# Designing a minibinder against the tellurite resistance protein TerB

The target is the tellurite resistance protein TerB from Bacteroidota, or possibly one domain of it. The site is a broad surface of helices and loops, with hydrophobic patches among polar and charged residues.

Target sequence: MQTTVLDHELKTHFLNLYFLALSDTQIDTQELEMLFKLGQERGIQKEEIEQIILQPDSTKFTIPQDTVTKIEYLYDYVTMILADGKVDEHEHLTLKKFCLKFGFDERNVPAIMQFLIEEAMNGTDKREIIEQVKQTL

Starting binder, 88 residues: NPPPLALLSPPERFARALRDDVRNNGNGGGAAAAYNFNDDIDMDELHEAMKSNYLAREEALDAGDKAKVKAVSEAFLEFIRKKRAEKQ

The binder's first helix lies against target Thr67, Ile71 and Phe115, and the following loop passes target Phe61 and Lys101. The second helix covers target Tyr18, Phe19 and Leu22, and the third reaches target Ile27. All structures here are modeled, so every effect on binding is a prediction rather than a measurement. Each variant is made from the best design so far, and only improvements are carried forward.

## Ala15Tyr, Leu18Phe, Gly29Tyr and Asp39Ala

In the first helix, Ala15 grazes target Thr136, while Leu18 rests against target Thr67, Ile71, Val133 and Thr136. In the loop, Gly29 has no lasting contact and Asp39 forms a salt bridge with target Lys101. What follows from adding three rings and removing a charge?

Prediction: Binding is weaker. Tyr15 reaches target Phe115 and Val133, and Phe18 adds target Phe104 and Leu137, but the salt bridge disappears and the binder shifts. The added bulk may disturb the fit, though no single replacement can be blamed.

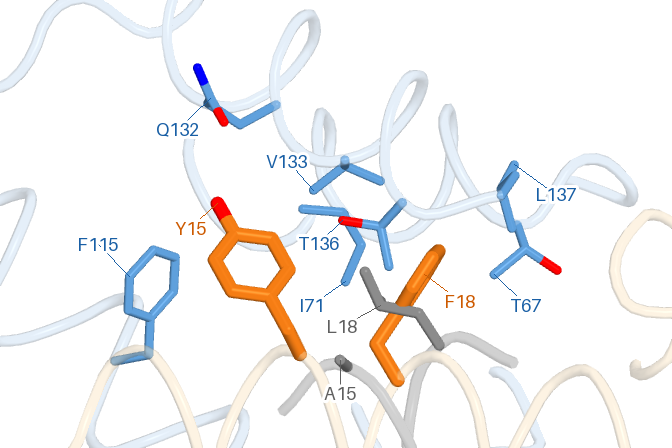
Leu18Phe and Ala15Tyr, with old side chains gray, new ones orange, and target residues including Ile71, Phe115 and Val133 blue. In every panel, a dashed line is a polar contact in that particular model; some don't hold up in repeat predictions, and the text doesn't count them.

## Ala33Thr

The binder's loop residue Ala33 lightly touches target Phe61 and Ile63. Does a branched side chain matter here?

Prediction: Computed binding is about the same. Thr33 only brushes those residues and target Thr62, probably too lightly to matter.

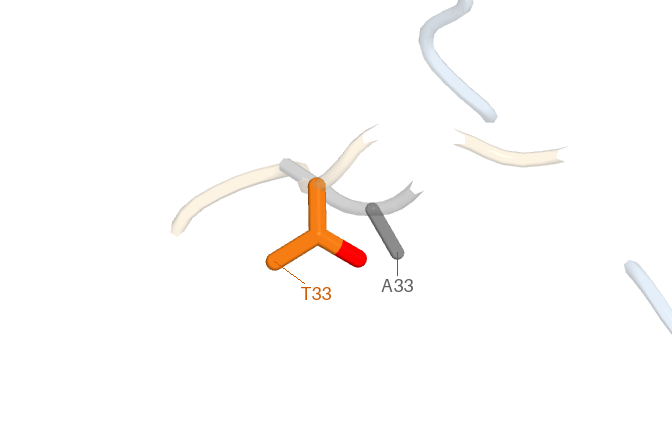
Ala33Thr, with no target residue near enough to show.

## Gly30Phe

Gly30, in the same loop, makes no persistent contact with the target. What does an aromatic ring do?

Prediction: The calculation has no real preference. Phe30 finds no partner either, so its hydrophobic surface presumably goes unused.

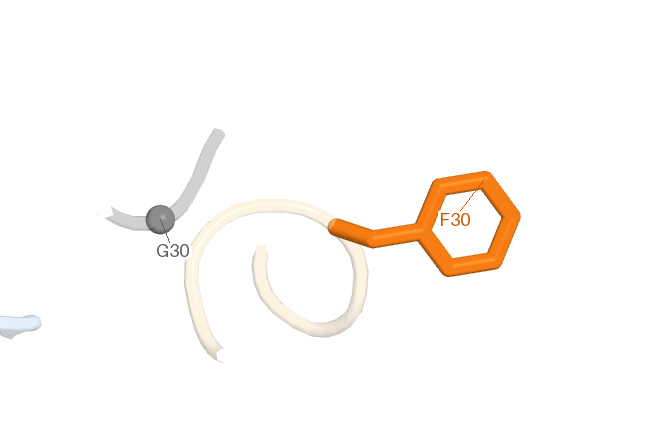
Gly30Phe, with the old binder overlaid on the new pose and no target residue within drawing range.

## Asp39Glu

Binder Asp39 pairs with target Lys101. What happens when the acid is one carbon longer?

Prediction: Binding is essentially unchanged. Glu39 holds no steady contact, which suggests that the salt bridge contributes little.

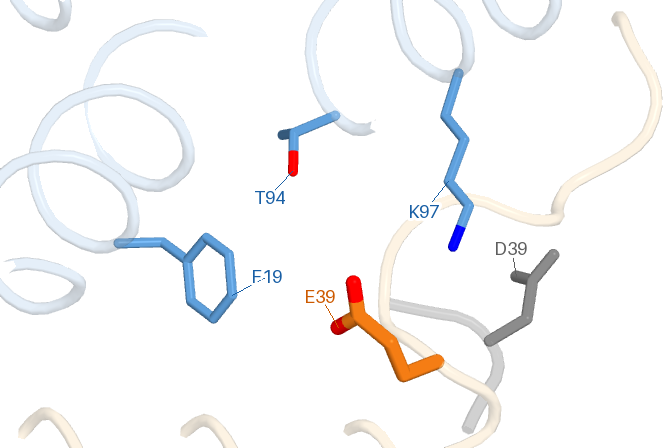
Asp39Glu near target Phe19, Thr94 and Lys97, with the old binder overlaid on the new pose.

## His47Met

His47, in the binder's second helix, lies against target Pro56 and Phe61. How does methionine compare?

Prediction: This variant is expected to be a stronger binder and becomes the best design so far. Met47 keeps both contacts and also reaches target Leu15. A flexible, nonpolar chain probably suits this hydrophobic patch better than a polar ring.

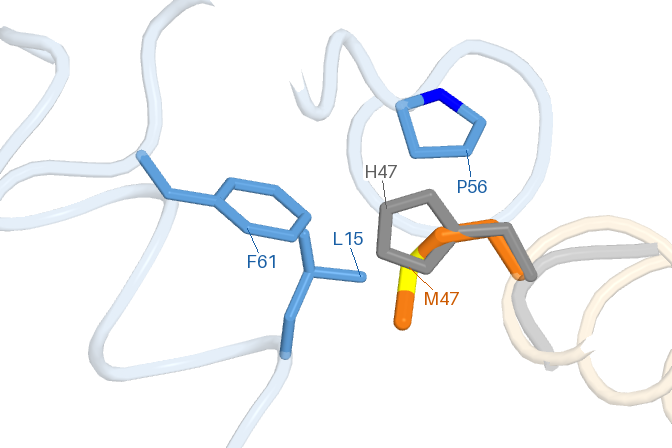
His47Met with target Leu15, Pro56 and Phe61.

## Ser73Ala

Ser73, in the binder's third helix, sits against target Ile27. What comes of removing its hydroxyl?

Prediction: Computed binding goes down sharply. The binder shifts, Ala73 meets target Thr29 instead, and binder Phe37 and Leu46 lose target Phe98 and Phe19, respectively. Serine may help position the helix, but its contacts do not explain so large an effect.

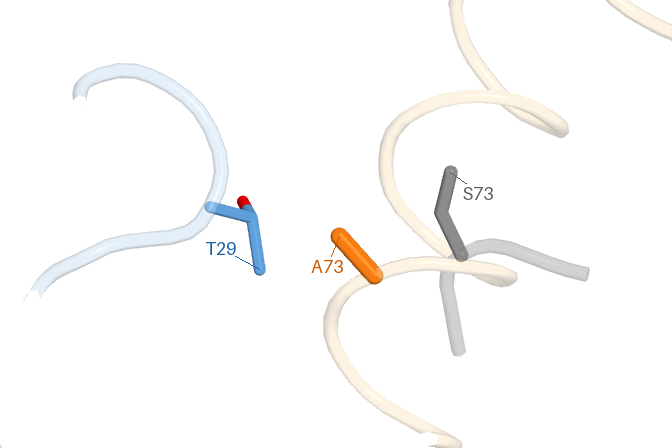
Ser73Ala beside target Thr29, with the old binder overlaid on the new pose.

## Arg13Ser

Arg13, in the binder's first helix, just reaches target Ala111. Does its length or charge count?

Prediction: The variant is expected to bind about as well. Ser13 makes the same glancing contact, consistent with a peripheral position.

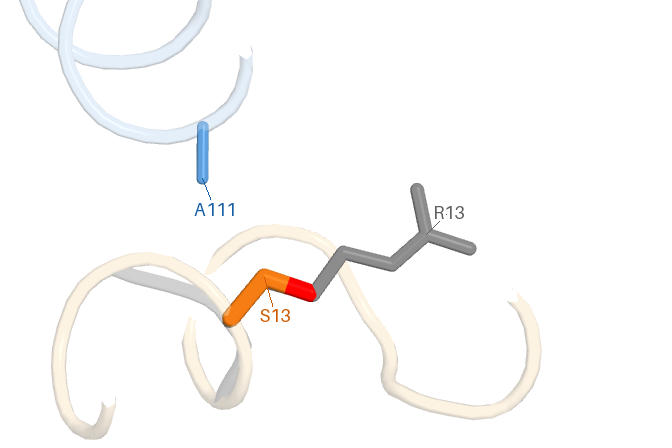
Arg13Ser beside target Ala111.

## Met43Glu

Met43, in the binder's second helix, leans on target Phe61. How does an acid fare there?

Prediction: Computed binding holds level. Glu43 still lies against that ring, perhaps using its methylene groups much as methionine does.

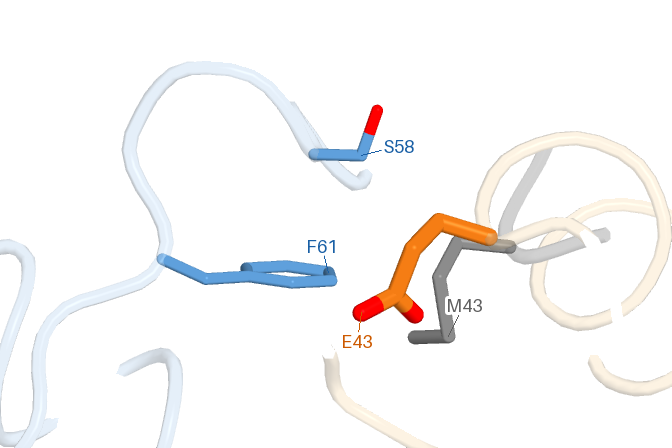
Met43Glu with target Ser58 and Phe61.

## Leu18Ser, Arg19Phe, Ala31Tyr and Phe37Tyr

Binder Leu18 occupies the patch around target Ile71, and Arg19 hydrogen-bonds to the backbone of target Thr136. In the loop, Ala31 grazes target Gln65, and Phe37 meets target Asn16, Phe19 and Phe98. What do these replacements do together?

Prediction: The calculation disfavors them. Ser18, Phe19 and Tyr31 of the binder make no stable contacts, Tyr37 trades target Phe19 for Lys101, and the pose moves. Lost hydrophobic packing is a plausible cause, though the replacements are not tested separately.

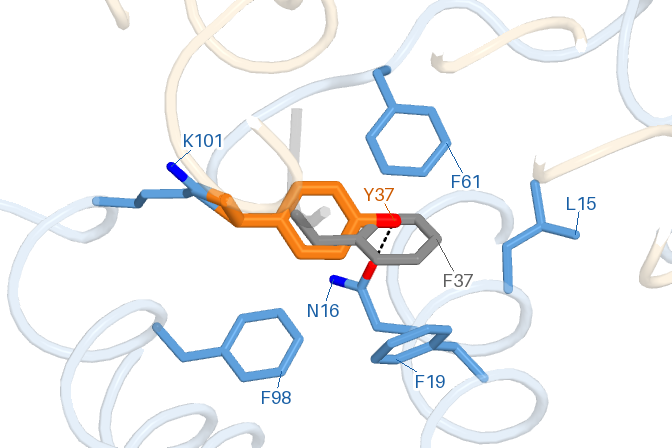
Phe37Tyr among target residues including Asn16, Phe19, Phe98 and Lys101.

## Asn38Asp, Asn53Tyr, Glu59Ala and Ile80Lys

Asn38 in the binder's loop and Ile80 in its third helix both skim target Phe19. In the second helix, Asn53 rests on target Leu22, while Glu59 has no regular partner. Which way does this combination go?

Prediction: Computed binding goes up, making this the best design so far. Tyr53 spans target Leu22 and Ile27, Lys80 hydrogen-bonds to the backbone of target Leu22, and Asp38 settles against target Phe19. Ala59 stays out of contact. The wider packing and new hydrogen bond may both help, but the credit belongs to the set.

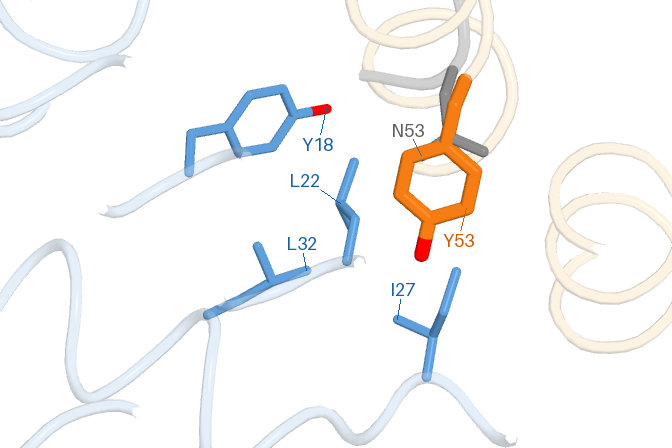
Asn53Tyr with target Tyr18, Leu22, Ile27 and Leu32.

## Arg19Glu, Asp20Phe, Met47Glu and Tyr54Phe

In the first helix, Arg19 hydrogen-bonds to the backbone of target Thr136, and Asp20 to target Asn108. In the second, Met47 covers target Leu15, Pro56 and Phe61, while Tyr54 lies among target Tyr18, Phe36 and Ile53 and hydrogen-bonds to target Glu50. How does the interface respond?

Prediction: Binding is far weaker. Glu19, Phe20 and Phe54 lose those hydrogen bonds, although Phe20 meets target Asp105 and Phe54 stays packed. Glu47 keeps target Pro56 but comes close to target Asp57. Charge repulsion and the lost contacts may all contribute.

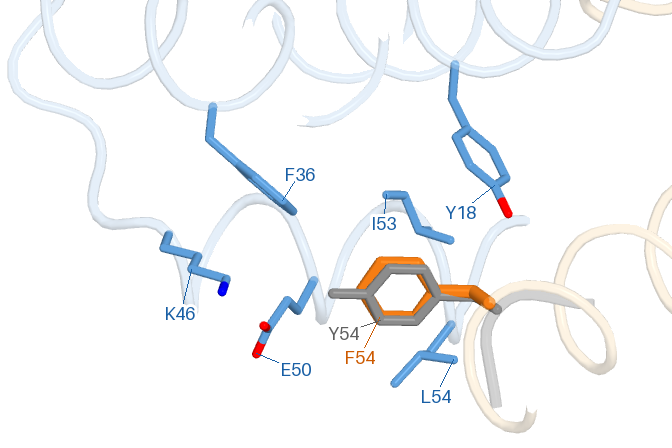
Tyr54Phe among target residues including Tyr18, Phe36, Glu50 and Ile53.

## Asn1Ser, Val22Leu, Tyr54Leu and Ser73Asp

The binder's terminal Asn1 is free of the target, and Val22 in its first helix touches target Thr67 and Leu137. Tyr54 meets target Tyr18, Phe36, Glu50 and Ile53, and Ser73 meets target Ile27. What should we expect?

Prediction: This variant is strongly disfavored by the calculation. Ser1 stays free, Leu22 of the binder loses target Thr67, and Leu54 gives up both aromatic neighbors and the hydrogen bond to target Glu50. Asp73 only grazes target Ile27, and the binder shifts. Given Ser73Ala, losing the serine is a reasonable suspect, though not the only one.

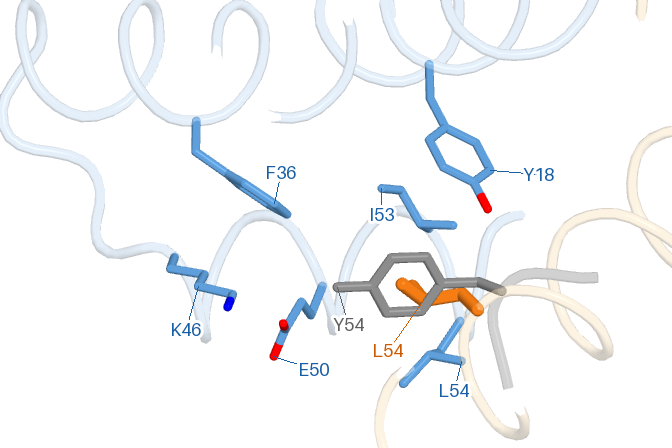
Tyr54Leu among target residues including Tyr18, Glu50, Ile53 and Leu54.

## Phe14Val

Phe14, in the binder's first helix, nestles among target Ile71, Ile112, Phe115 and Val133. What if it shrinks?

Prediction: Computed binding scarcely moves. Val14 keeps target Phe115 and gains Ala111 while losing the rest. The contacts do not explain this tolerance.

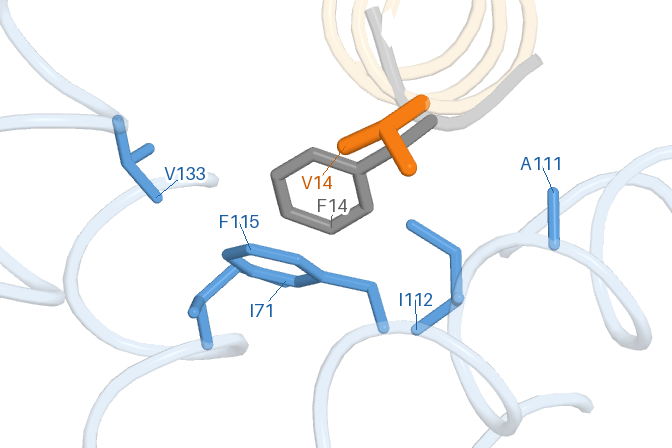
Phe14Val with target Ile71, Ala111, Ile112, Phe115 and Val133.

## Leu55Val

Leu55, in the binder's second helix, presses on target Leu54. Does a shorter branch change things?

Prediction: The variant is neither favored nor disfavored. Val55 hardly reaches that leucine, so the contact is probably minor.

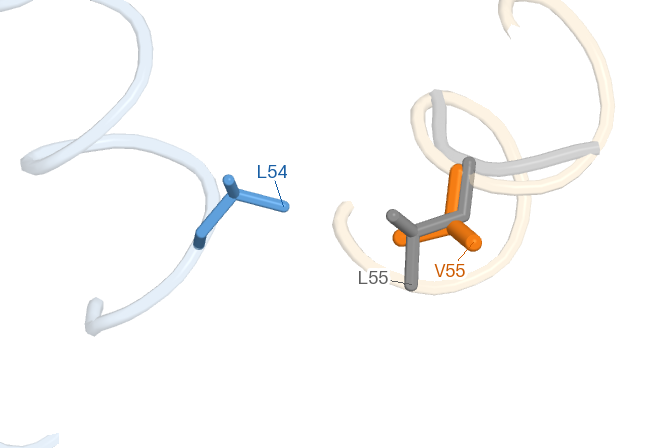
Leu55Val beside target Leu54.

## Asp21Ser

Asp21, in the binder's first helix, hydrogen-bonds to target Thr67, forms a salt bridge with target Lys70 and touches target Phe104. What does serine make of this position?

Prediction: Binding is much the same. Ser21 keeps target Phe104 and hydrogen-bonds to target Asn108, which may offset the lost polar interactions.

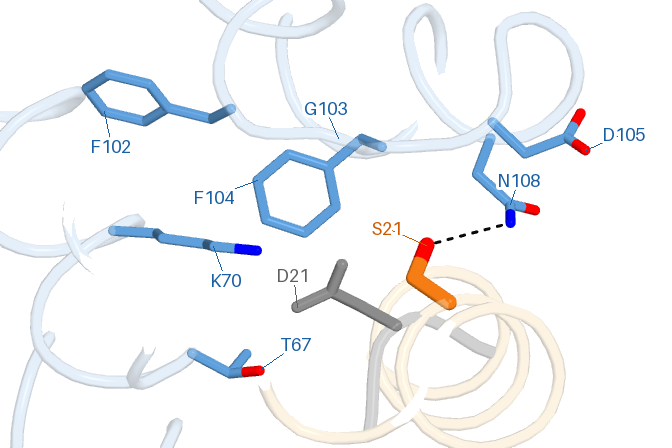
Asp21Ser among target residues including Thr67, Lys70, Phe104 and Asn108.

## Met50Arg

Met50, in the binder's second helix, lies among target Tyr18, Phe19 and Leu22, and its backbone hydrogen-bonds to that tyrosine. How does another long side chain compare?

Prediction: This is expected to be a much weaker binder. Arg50 keeps the backbone bond and aromatic neighbors but loses target Leu22, and binder Leu46 leaves target Phe19. Placing a charge in this hydrophobic patch is the likely cost.

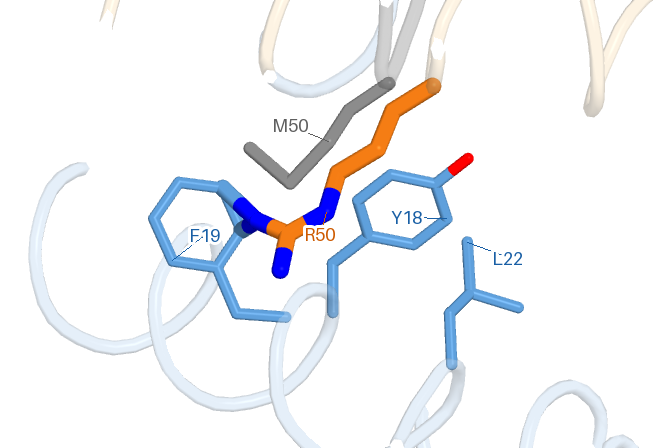
Met50Arg with target Tyr18, Phe19 and Leu22.

## The resulting design and what TerB wants

The best design overall carries Asn38Asp, His47Met, Asn53Tyr, Glu59Ala and Ile80Lys. Its predicted binding is far stronger than that of the starting design, and its interface is modeled with confidence.

Final sequence: NPPPLALLSPPERFARALRDDVRNNGNGGGAAAAYNFDDDIDMDELMEAMKSYYLAREAALDAGDKAKVKAVSEAFLEFKRKKRAEKQ

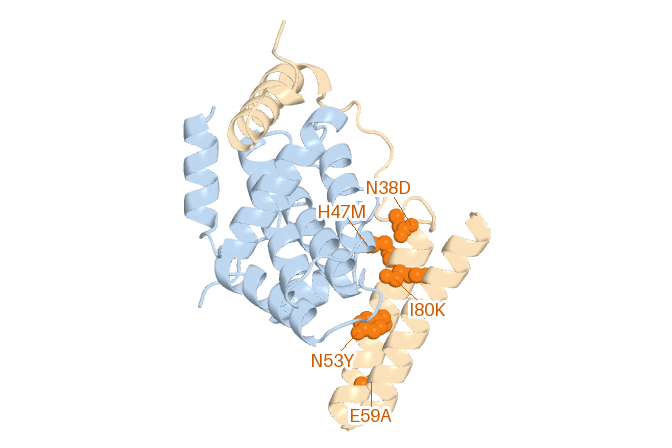
The final complex, with the target pale blue, the binder pale orange and side chains that differ from the start as orange spheres.

The predictions favor an interface built on the binder's second and third helices. They prefer flexible, nonpolar methionine at position 47, against target Leu15, Pro56 and Phe61, and at position 50, against target Tyr18, Phe19 and Leu22. Beside target Ile27, they favor keeping the small, polar Ser73. An aromatic Tyr53 and a hydrogen-bonding Lys80 are favored as part of a set with Asp38 and Ala59. Keeping binder Leu18, Arg19, Phe37 and Tyr54 also looks prudent, although that evidence comes only from combined replacements.

The calculation disfavors arginine at binder position 50 and alanine at 73, and, less certainly, acids at 47 and 73. It is largely indifferent to the single replacements tried at positions 13, 14, 21, 30, 33, 39, 43 and 55, even those that remove a salt bridge or a well-packed ring.